Interviewer: What stands out about this site?

Designer: A lysine on one of the target's helices, which the starting nanobody surrounds with side chains from its framework and CDRs. The target is the preprotein translocase subunit SecB from Bacteroidota. Every structure and outcome here is a computer prediction, with nothing measured.

Interviewer: The target sequence is: MLEAQKAAFSFESFKVPKFSYDEGNHLGTELNVGFLPSGQYNSESGKFELTLKFVTHDVGNENKVVFELTSISIFKFSPAVPFNEIPPFFYKNAIAIIFPYIRSFISTLTLQADTKLLKLGLMNLSNLEKPLIANTTEV

The starting nanobody is: QVQLQESGGGLVQAGGSLRLSCAASGSTVSTYVMGWYRQAPGKQRELVAVIDDDKIYYADSVKGRFTISRDNAKNTVYLQMDSLRPEDTAVYYCNALDLLRGAREYWGQGTQVTVSS

Predicted structure:
């Protein structure tokens, strides 16, 4: 029997529309790394737009931004589901899908800028599901 | 390092109310993403509520019955649980996430909530 599939989604695209790197803002010895996820969901089209900002601050220089990156990822639910029926596992899985793309972008930048300041290492970003889900809105 | 201590759990009859508290020490958590999870026996831990600045999320199973709030002056987060049901029986865990310092995550030890029919 063909049972109606639970919400199924696909990863459609990833891009970095904005980034900056200012090595001159690094004057201290410590960098803090921050993440700012958010989402916008259109329940008619099934389109989920995930925005993830990655920022490093120089603690020893008035928390000036050394590196920032804004990424936009598009996911599509087929068929579209109501906003309240987005499966909870989507939010964690979406983060896991896009993180390798962010790591690849940063690794490329590190090589081209001849810098060692932008190391992500082994990070567990599954905990970003909380801020993502709290900052996701229906459009 | 942040330490989280939950309190306010206990035994309550169905339809009753409890207020859980999560007191944070070691650092101010006013900029952290705070949340409550619960885990019933034999089940996976599930997200119940999140507060991130002025943005609040509730799981569908508790929406309209539970209220998350924070008091930054007391470095404390609350979960007001009204109209409790036996299905709400679980260990409730406070969770703090520091998005500004590498997405560091802290967990409390949990507090038992038991709702009798």
């Amino acid at each position: 029997m063909l049972e109606a599939q639970k919400a199924a989604f696909s990863f459609e695209s990833f891009k970095v529309p904005k980034f900056s790197y200012d090595e001159g803002n690094h004057l201290g010895t410590e960098l803090n790394v921050g993440f700012l996820p958010s989402g916008q969901y259109n329940s008619e089209s099934g389109k989920f737009e995930l925005t993830l900002k990655f920022v490093t601050h120089d603690v020893g220089n008035e928390n000036k931004v050394v590196f920032e990156l804004t990424s936009i990822s598009i996911f599509k639910f087929s068929p579209a589901v109501p906003f309240n029926e987005i499966p909870p596992f989507f939010y964690k899985n979406a983060i896991a899908i896009i993180f390798p793309y962010i790591r690849s972008f940063i690794s490329t930048l590190t090589l081209q800028a001849d810098t060692k300041l932008l190391k992500l290492g082994l990070m567990n970003l599954s905990n970003l599901e909380k801020p993502l889900i709290a900052n996701t809105t229906e459009v | 390092q942040v330490q989280l201590q939950e309190s306010g759990g206990g035994l309550v009859q169905a339809g009753g109310s409890l207020r859980l508290s999560c007191a944070a020490s070691g650092s101010t958590v006013s900029t952290y993403v705070m949340g409550w999870y619960r885990q019933a026996p034999g089940k996976q831990r599930e997200l119940v509520a999140v507060i991130d600045d002025d943005k609040i999320y509730y799981a569908d199973s508790v929406k309209g019955r539970f209220t998350i709030s924070r008091d930054n002056a007391k470095n404390t987060v609350y979960l007001q649980m009204d109209s409790l049901r036996p299905e709400d029986t679980a260990v409730y865990y406070c969770n703090a996430l520091d998005l500004l310092r590498g997405a560091r995550e802290y967990w409390g030890q949990g507090t038992q909530v038991t709702v009798s029919s």

Numbering runs sequentially along each chain, without an antibody scheme. How do they meet?

Designer: The lysine is target K130. Binder Y37 and N95 hydrogen-bond to it, E105 forms a salt bridge, and V33, L47, V50 and L97 lie against it. CDR2 covers target I133, A134 and N135, while CDR3 makes backbone hydrogen bonds to a target strand at V33 and F35. Each round edits the template, the best design so far.

Interviewer: Round one changes N to S at position 95 and G to W at position 102, both in CDR3. N95 bonds to target K130, and G102 pairs with the backbone of target V33. What happens?

Designer: A large predicted loss, with no reliable placement of the nanobody. Serine may fall short of the lysine, or tryptophan may crowd the strand; the pair doesn't tell us which.

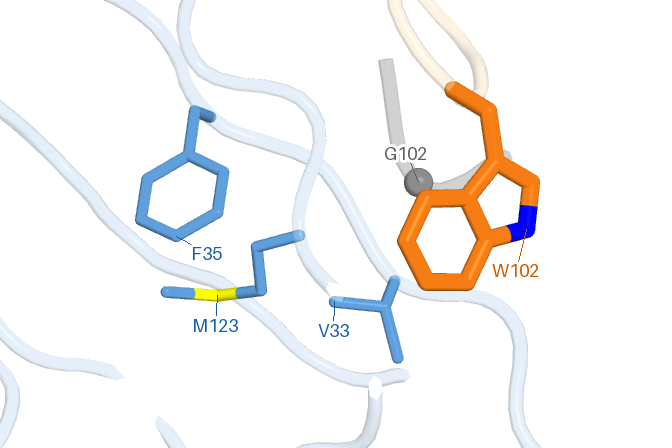
G to W at position 102 near target V33, F35 and M123, with the old side chain gray, the new one orange and the target blue. These views use one predicted model apiece and draw its polar contacts as dashes; the text counts only contacts that most of the models share.

Interviewer: Next come Y to F at position 57, in CDR2 against target I133 and A134, and L to H at position 100, in CDR3 and grazing target N32, V33 and G34.

Designer: The design ranks far lower and has no trustworthy pose. One edit removes a hydroxyl and the other adds polarity, but I can't assign the blame.

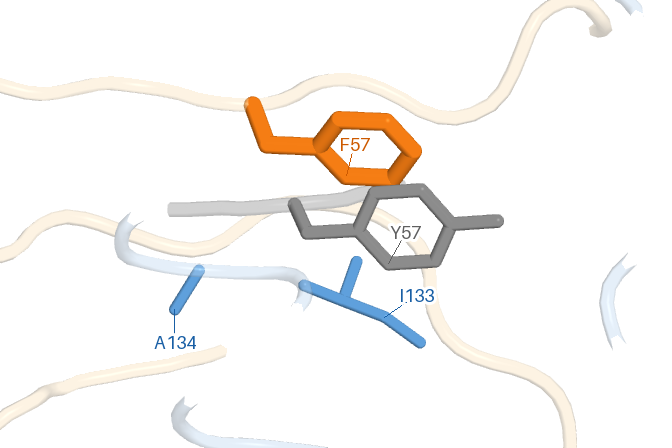
Y to F at position 57, with target I133 and A134.

Interviewer: What about D to W at position 52? That CDR2 aspartate hydrogen-bonds to target N135.

Designer: Computed binding goes up sharply, and this becomes the template. Tryptophan gives up the hydrogen bond but rests on target L36, P131 and N135. Its broad ring probably buries nonpolar surface between strand and helix that aspartate cannot cover.

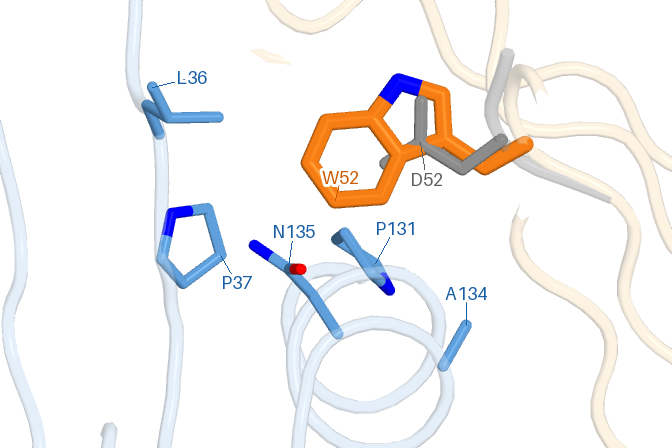
D to W at position 52, with target L36, P37, P131, A134 and N135.

Interviewer: And K to W at position 55, also in CDR2, where the lysine lies along target A134 and N135?

Designer: The modelled interaction gets much weaker, and the complex is no longer confidently placed. This spot may suit a slender, flexible chain or a positive charge better than a rigid ring.

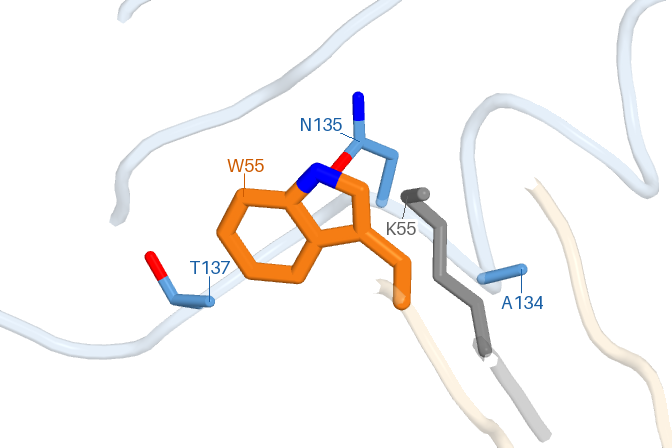
K to W at position 55, with target A134, N135 and T137.

Interviewer: Round five tries K to Y at position 55 with A to S at position 103. That CDR3 alanine touches target F35 and makes a backbone hydrogen bond to target N127.

Designer: Another large predicted loss without a dependable pose. It fits a dislike of rings at 55, though a polar serine beside target F35 could also contribute.

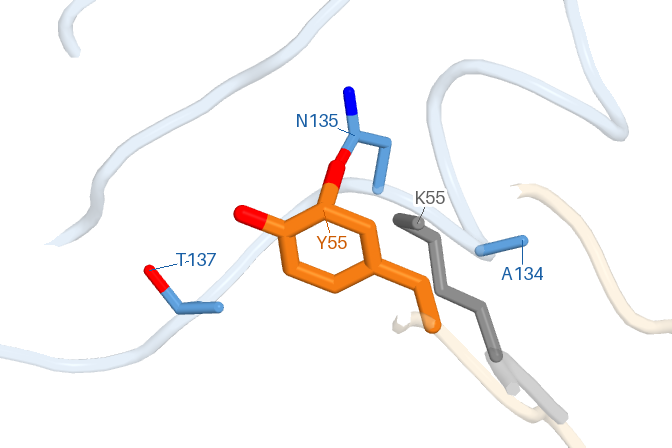
K to Y at position 55, with target A134, N135 and T137.

Interviewer: Now L to Q at position 97, in CDR3. The leucine sits against target N127, K130 and P131.

Designer: It is predicted to bind far more weakly, with its placement unresolved. Leucine probably covers the proline ring and the lysine's hydrocarbon stem, where a buried amide would be costly.

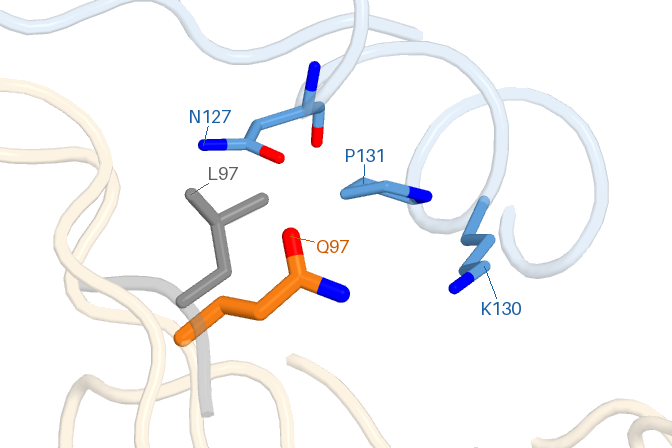
L to Q at position 97, with target N127, K130 and P131.

Interviewer: Then V to Y at position 50 and R to L at position 101. The CDR2 valine contacts target K130 and A134; the CDR3 arginine only brushes target V33.

Designer: Computed binding drops steeply, and no credible pose emerges. I suspect tyrosine is too big to fit against the helix, but losing the arginine may matter too.

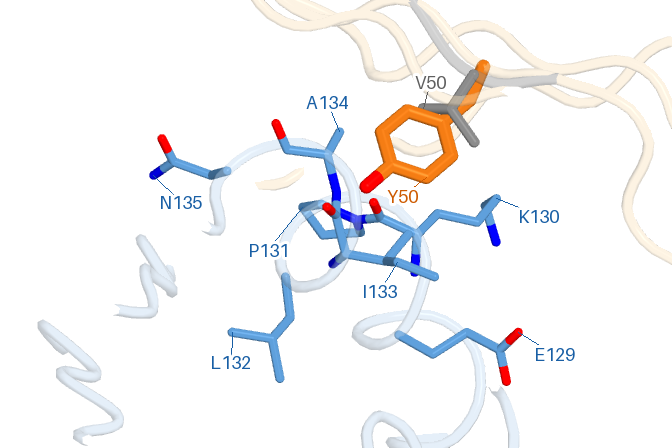
V to Y at position 50, overlaid on the template's pose, with target residues E129 through N135.

Interviewer: How does V to E at position 33 fare? The binder's V33, in CDR1, leans on target K130 and P131.

Designer: It ranks much lower, again with an uncertain pose. An acid near lysine sounds attractive, but this position seems to meet the nonpolar parts of those residues, where a charge would be poorly solvated.

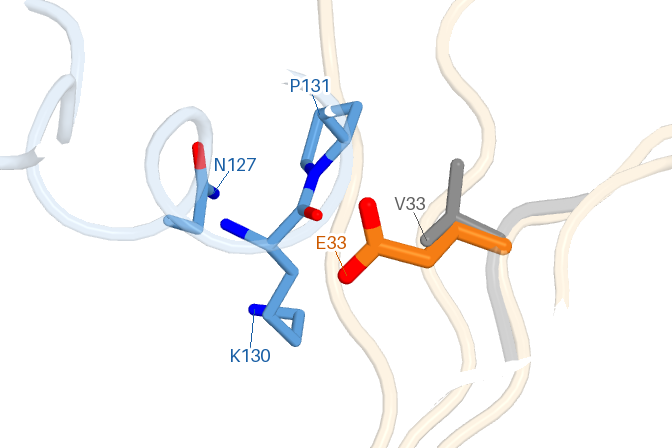
V to E at binder position 33, overlaid on the template's pose, with target N127, K130 and P131.

Interviewer: Round nine is E to N at position 105. This CDR3 glutamate touches target N127 and makes the salt bridge to K130.

Designer: The predicted loss is large. Asparagine contacts and hydrogen-bonds to target N127, but the salt bridge disappears, as does binder Y37's bond to K130. A neutral hydrogen bond apparently cannot replace the charge pairing.

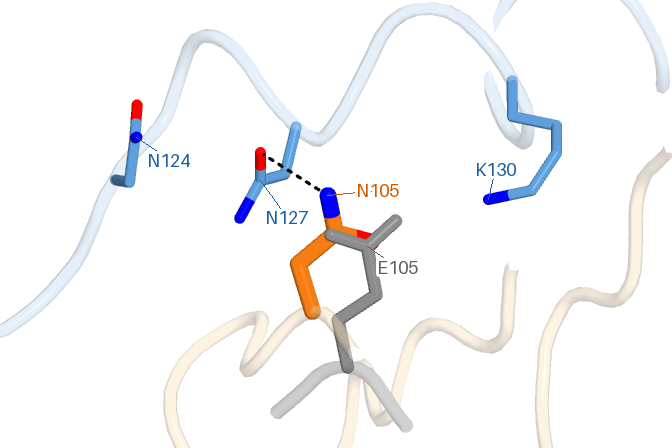
E to N at position 105, with target N124, N127 and K130.

Interviewer: What about L to F at position 100, where the leucine skims target N32, V33 and G34?

Designer: Computed binding is essentially unchanged, so the template keeps leucine. The ring skims the same residues plus target H57, seemingly without settling against any.

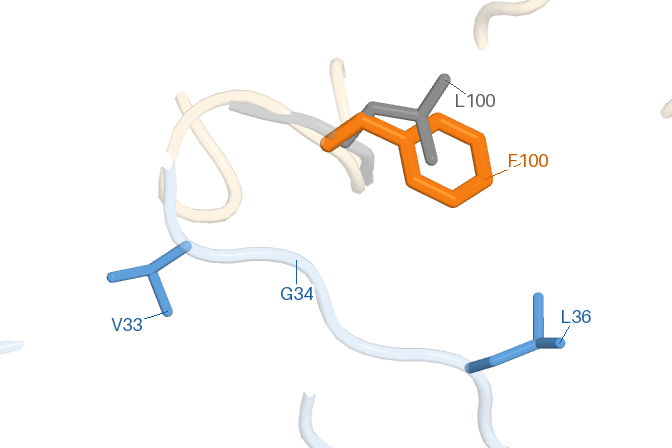
L to F at position 100, with target V33, G34 and L36.

Interviewer: Next, L to M at position 100 joins A to L at position 103. L100 has only those glancing contacts, and A103 meets target F35 and N127.

Designer: A clear predicted gain, and both enter the template. Methionine settles on target G34 and L36. Leucine loses the backbone bond to target N127 but reaches F35, M123 and L128. Better nonpolar packing is the likely reason, though neither edit can be credited separately.

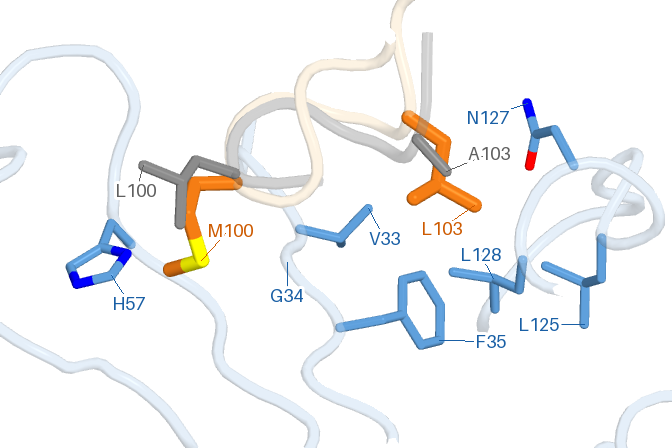
A to L at position 103 and L to M at position 100, with target V33, G34, F35, H57, L125, N127 and L128.

Interviewer: And G to N at position 102? The glycine offers only its backbone pairing with target V33.

Designer: The modelled interaction gets stronger, so N102 is carried forward. The pairing survives, and asparagine adds hydrogen bonds to target N32 and the backbone of V33. Binder R101 now meets target N32, and L103 reaches target L125. A polar side chain probably helps fasten the loop to the strand's edge.

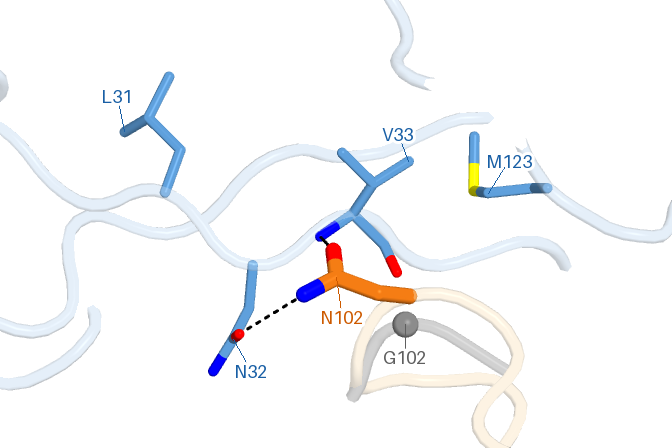
G to N at position 102, with target L31, N32, V33 and M123.

Interviewer: Round thirteen is V to E at position 50, the valine against target K130 and A134.

Designer: It ranks lower. Glutamate touches K130 without forming a salt bridge and lets go of A134. Binder W52 gains target P37, but binder V33 and Y37 lose their contacts with K130. The acid seems to disturb the fit around the lysine.

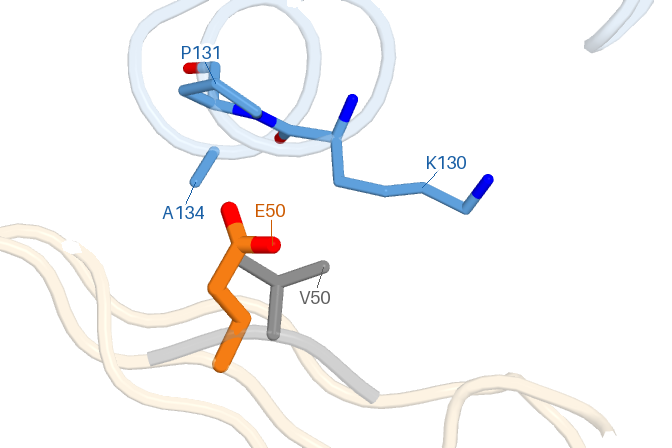
V to E at position 50, with target K130, P131 and A134.

Interviewer: Now L to V at position 99 and N to D at position 102. L99, in CDR3, pairs with target F35's backbone and touches P131; N102 bonds to target N32 and V33.

Designer: The ranking holds about level, and the template stays. Valine keeps leucine's contacts, and binder W52 picks up target P37. Aspartate keeps the bonds to target V33 but drops the one to N32, which suggests that bond is dispensable.

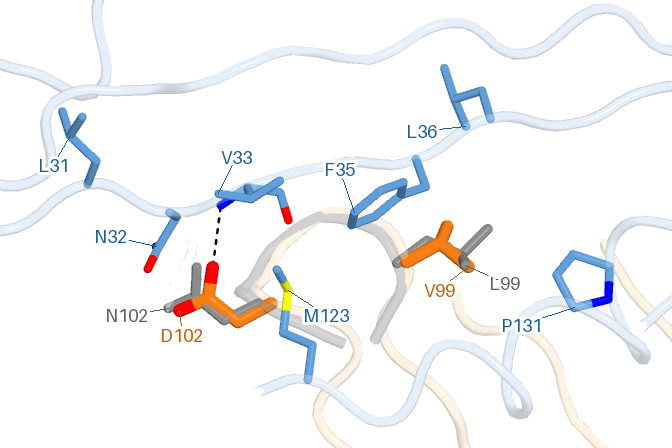
L to V at position 99 and N to D at position 102, with target L31, N32, V33, F35, L36, M123 and P131.

Interviewer: What of N to D at position 95 with N to Q at position 102? Those asparagines bond to target K130 and the target strand, respectively.

Designer: Predicted binding barely moves, so neither is kept. Aspartate forms a salt bridge with K130, while binder Y37 loses its bond there. Glutamine keeps the backbone pairing, bonds to target L31's backbone and lies against N32, V33 and M123. These look like even trades, although opposing effects could be cancelling.

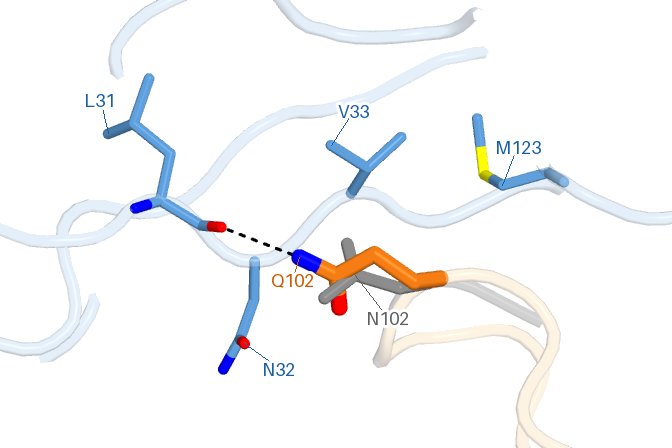
N to Q at position 102, with target L31, N32, V33 and M123.

Interviewer: Then L to F at position 97 and L to F at position 99. Both leucines touch target P131; L97 also meets N127 and K130, and L99 pairs with F35.

Designer: Computed binding goes down. F97 trades target P131 for L128, and F99 adds target L36 and P37. Binder L103 and E105 gain contacts, but M100 leaves target G34, and R101 and N102 lose their links to target N32. The extra bulk may push CDR3 out of its fit along the strand.

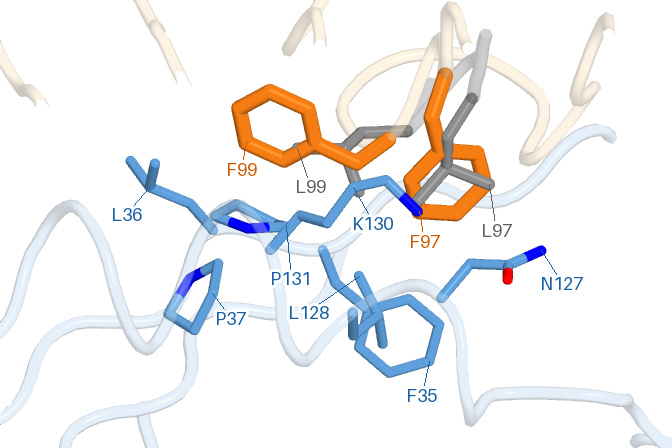
L to F at positions 97 and 99, with target F35, L36, P37, N127, L128, K130 and P131.

Interviewer: And L to W at position 99 with E to T at position 105? The leucine meets target F35 and P131, and the glutamate pairs with K130.

Designer: This is predicted to bind much more weakly. Tryptophan keeps the backbone pairing but swaps target P131 for L36, and threonine hardly reaches target N127. The salt bridge goes, along with binder Y37's bond and L97's contact to K130, and M100's contact to target G34. Round nine suggests the missing charge could be enough, though the large ring may add to it.

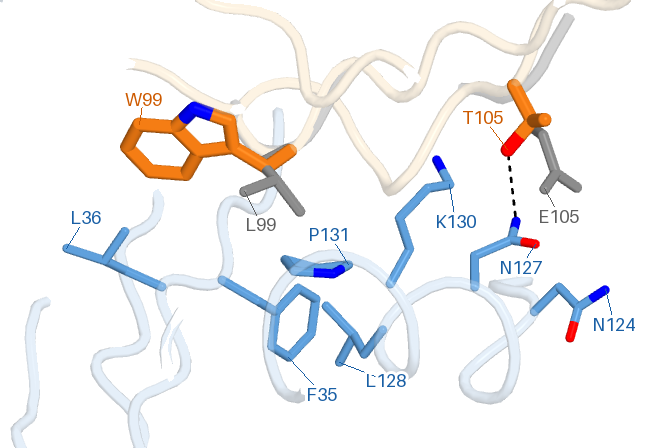
L to W at position 99 and E to T at position 105, with target F35, L36, N124, N127, L128, K130 and P131.

Interviewer: Which design comes out best overall?

Designer: The template from round twelve, carrying W52, M100, N102 and L103. It ranks far above the start and has a confidently predicted interface. Its sequence is: QVQLQESGGGLVQAGGSLRLSCAASGSTVSTYVMGWYRQAPGKQRELVAVIWDDKIYYADSVKGRFTISRDNAKNTVYLQMDSLRPEDTAVYYCNALDLMRNLREYWGQGTQVTVSS

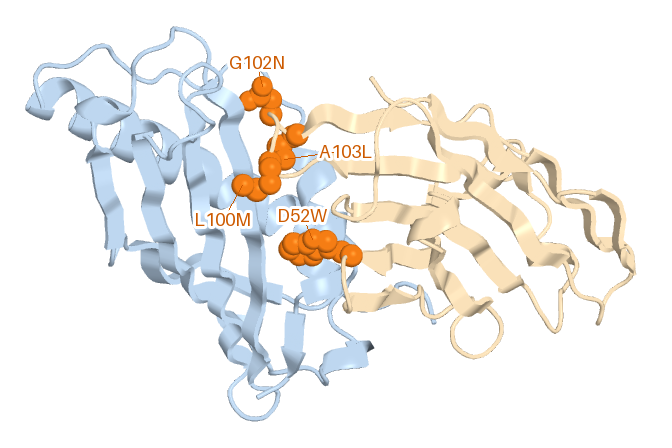
The final complex, with the target pale blue, the binder pale orange and the side chains that differ from the start as orange spheres.

Interviewer: So what does this target want from a binder?

Designer: The predictions favor enclosing target K130, with binder E105 pairing with its charge, Y37 and N95 offering hydrogen bonds, and compact nonpolar V33, V50 and L97 against it. They favor tryptophan at binder position 52, spanning target L36 and P131, with K55 and Y57 kept along the helix. In CDR3, they favor backbone pairing with target V33 and F35, a modest aliphatic residue at 99, M100 together with L103, and a polar residue at 102, where aspartate and glutamine also appear tolerated.

They argue against acids at binder positions 33 and 50, glutamine at 97, tryptophan at 55 and losing the charge at 105. Rings at 50, 97, 99 and 102 also look risky, though that evidence comes only from paired edits.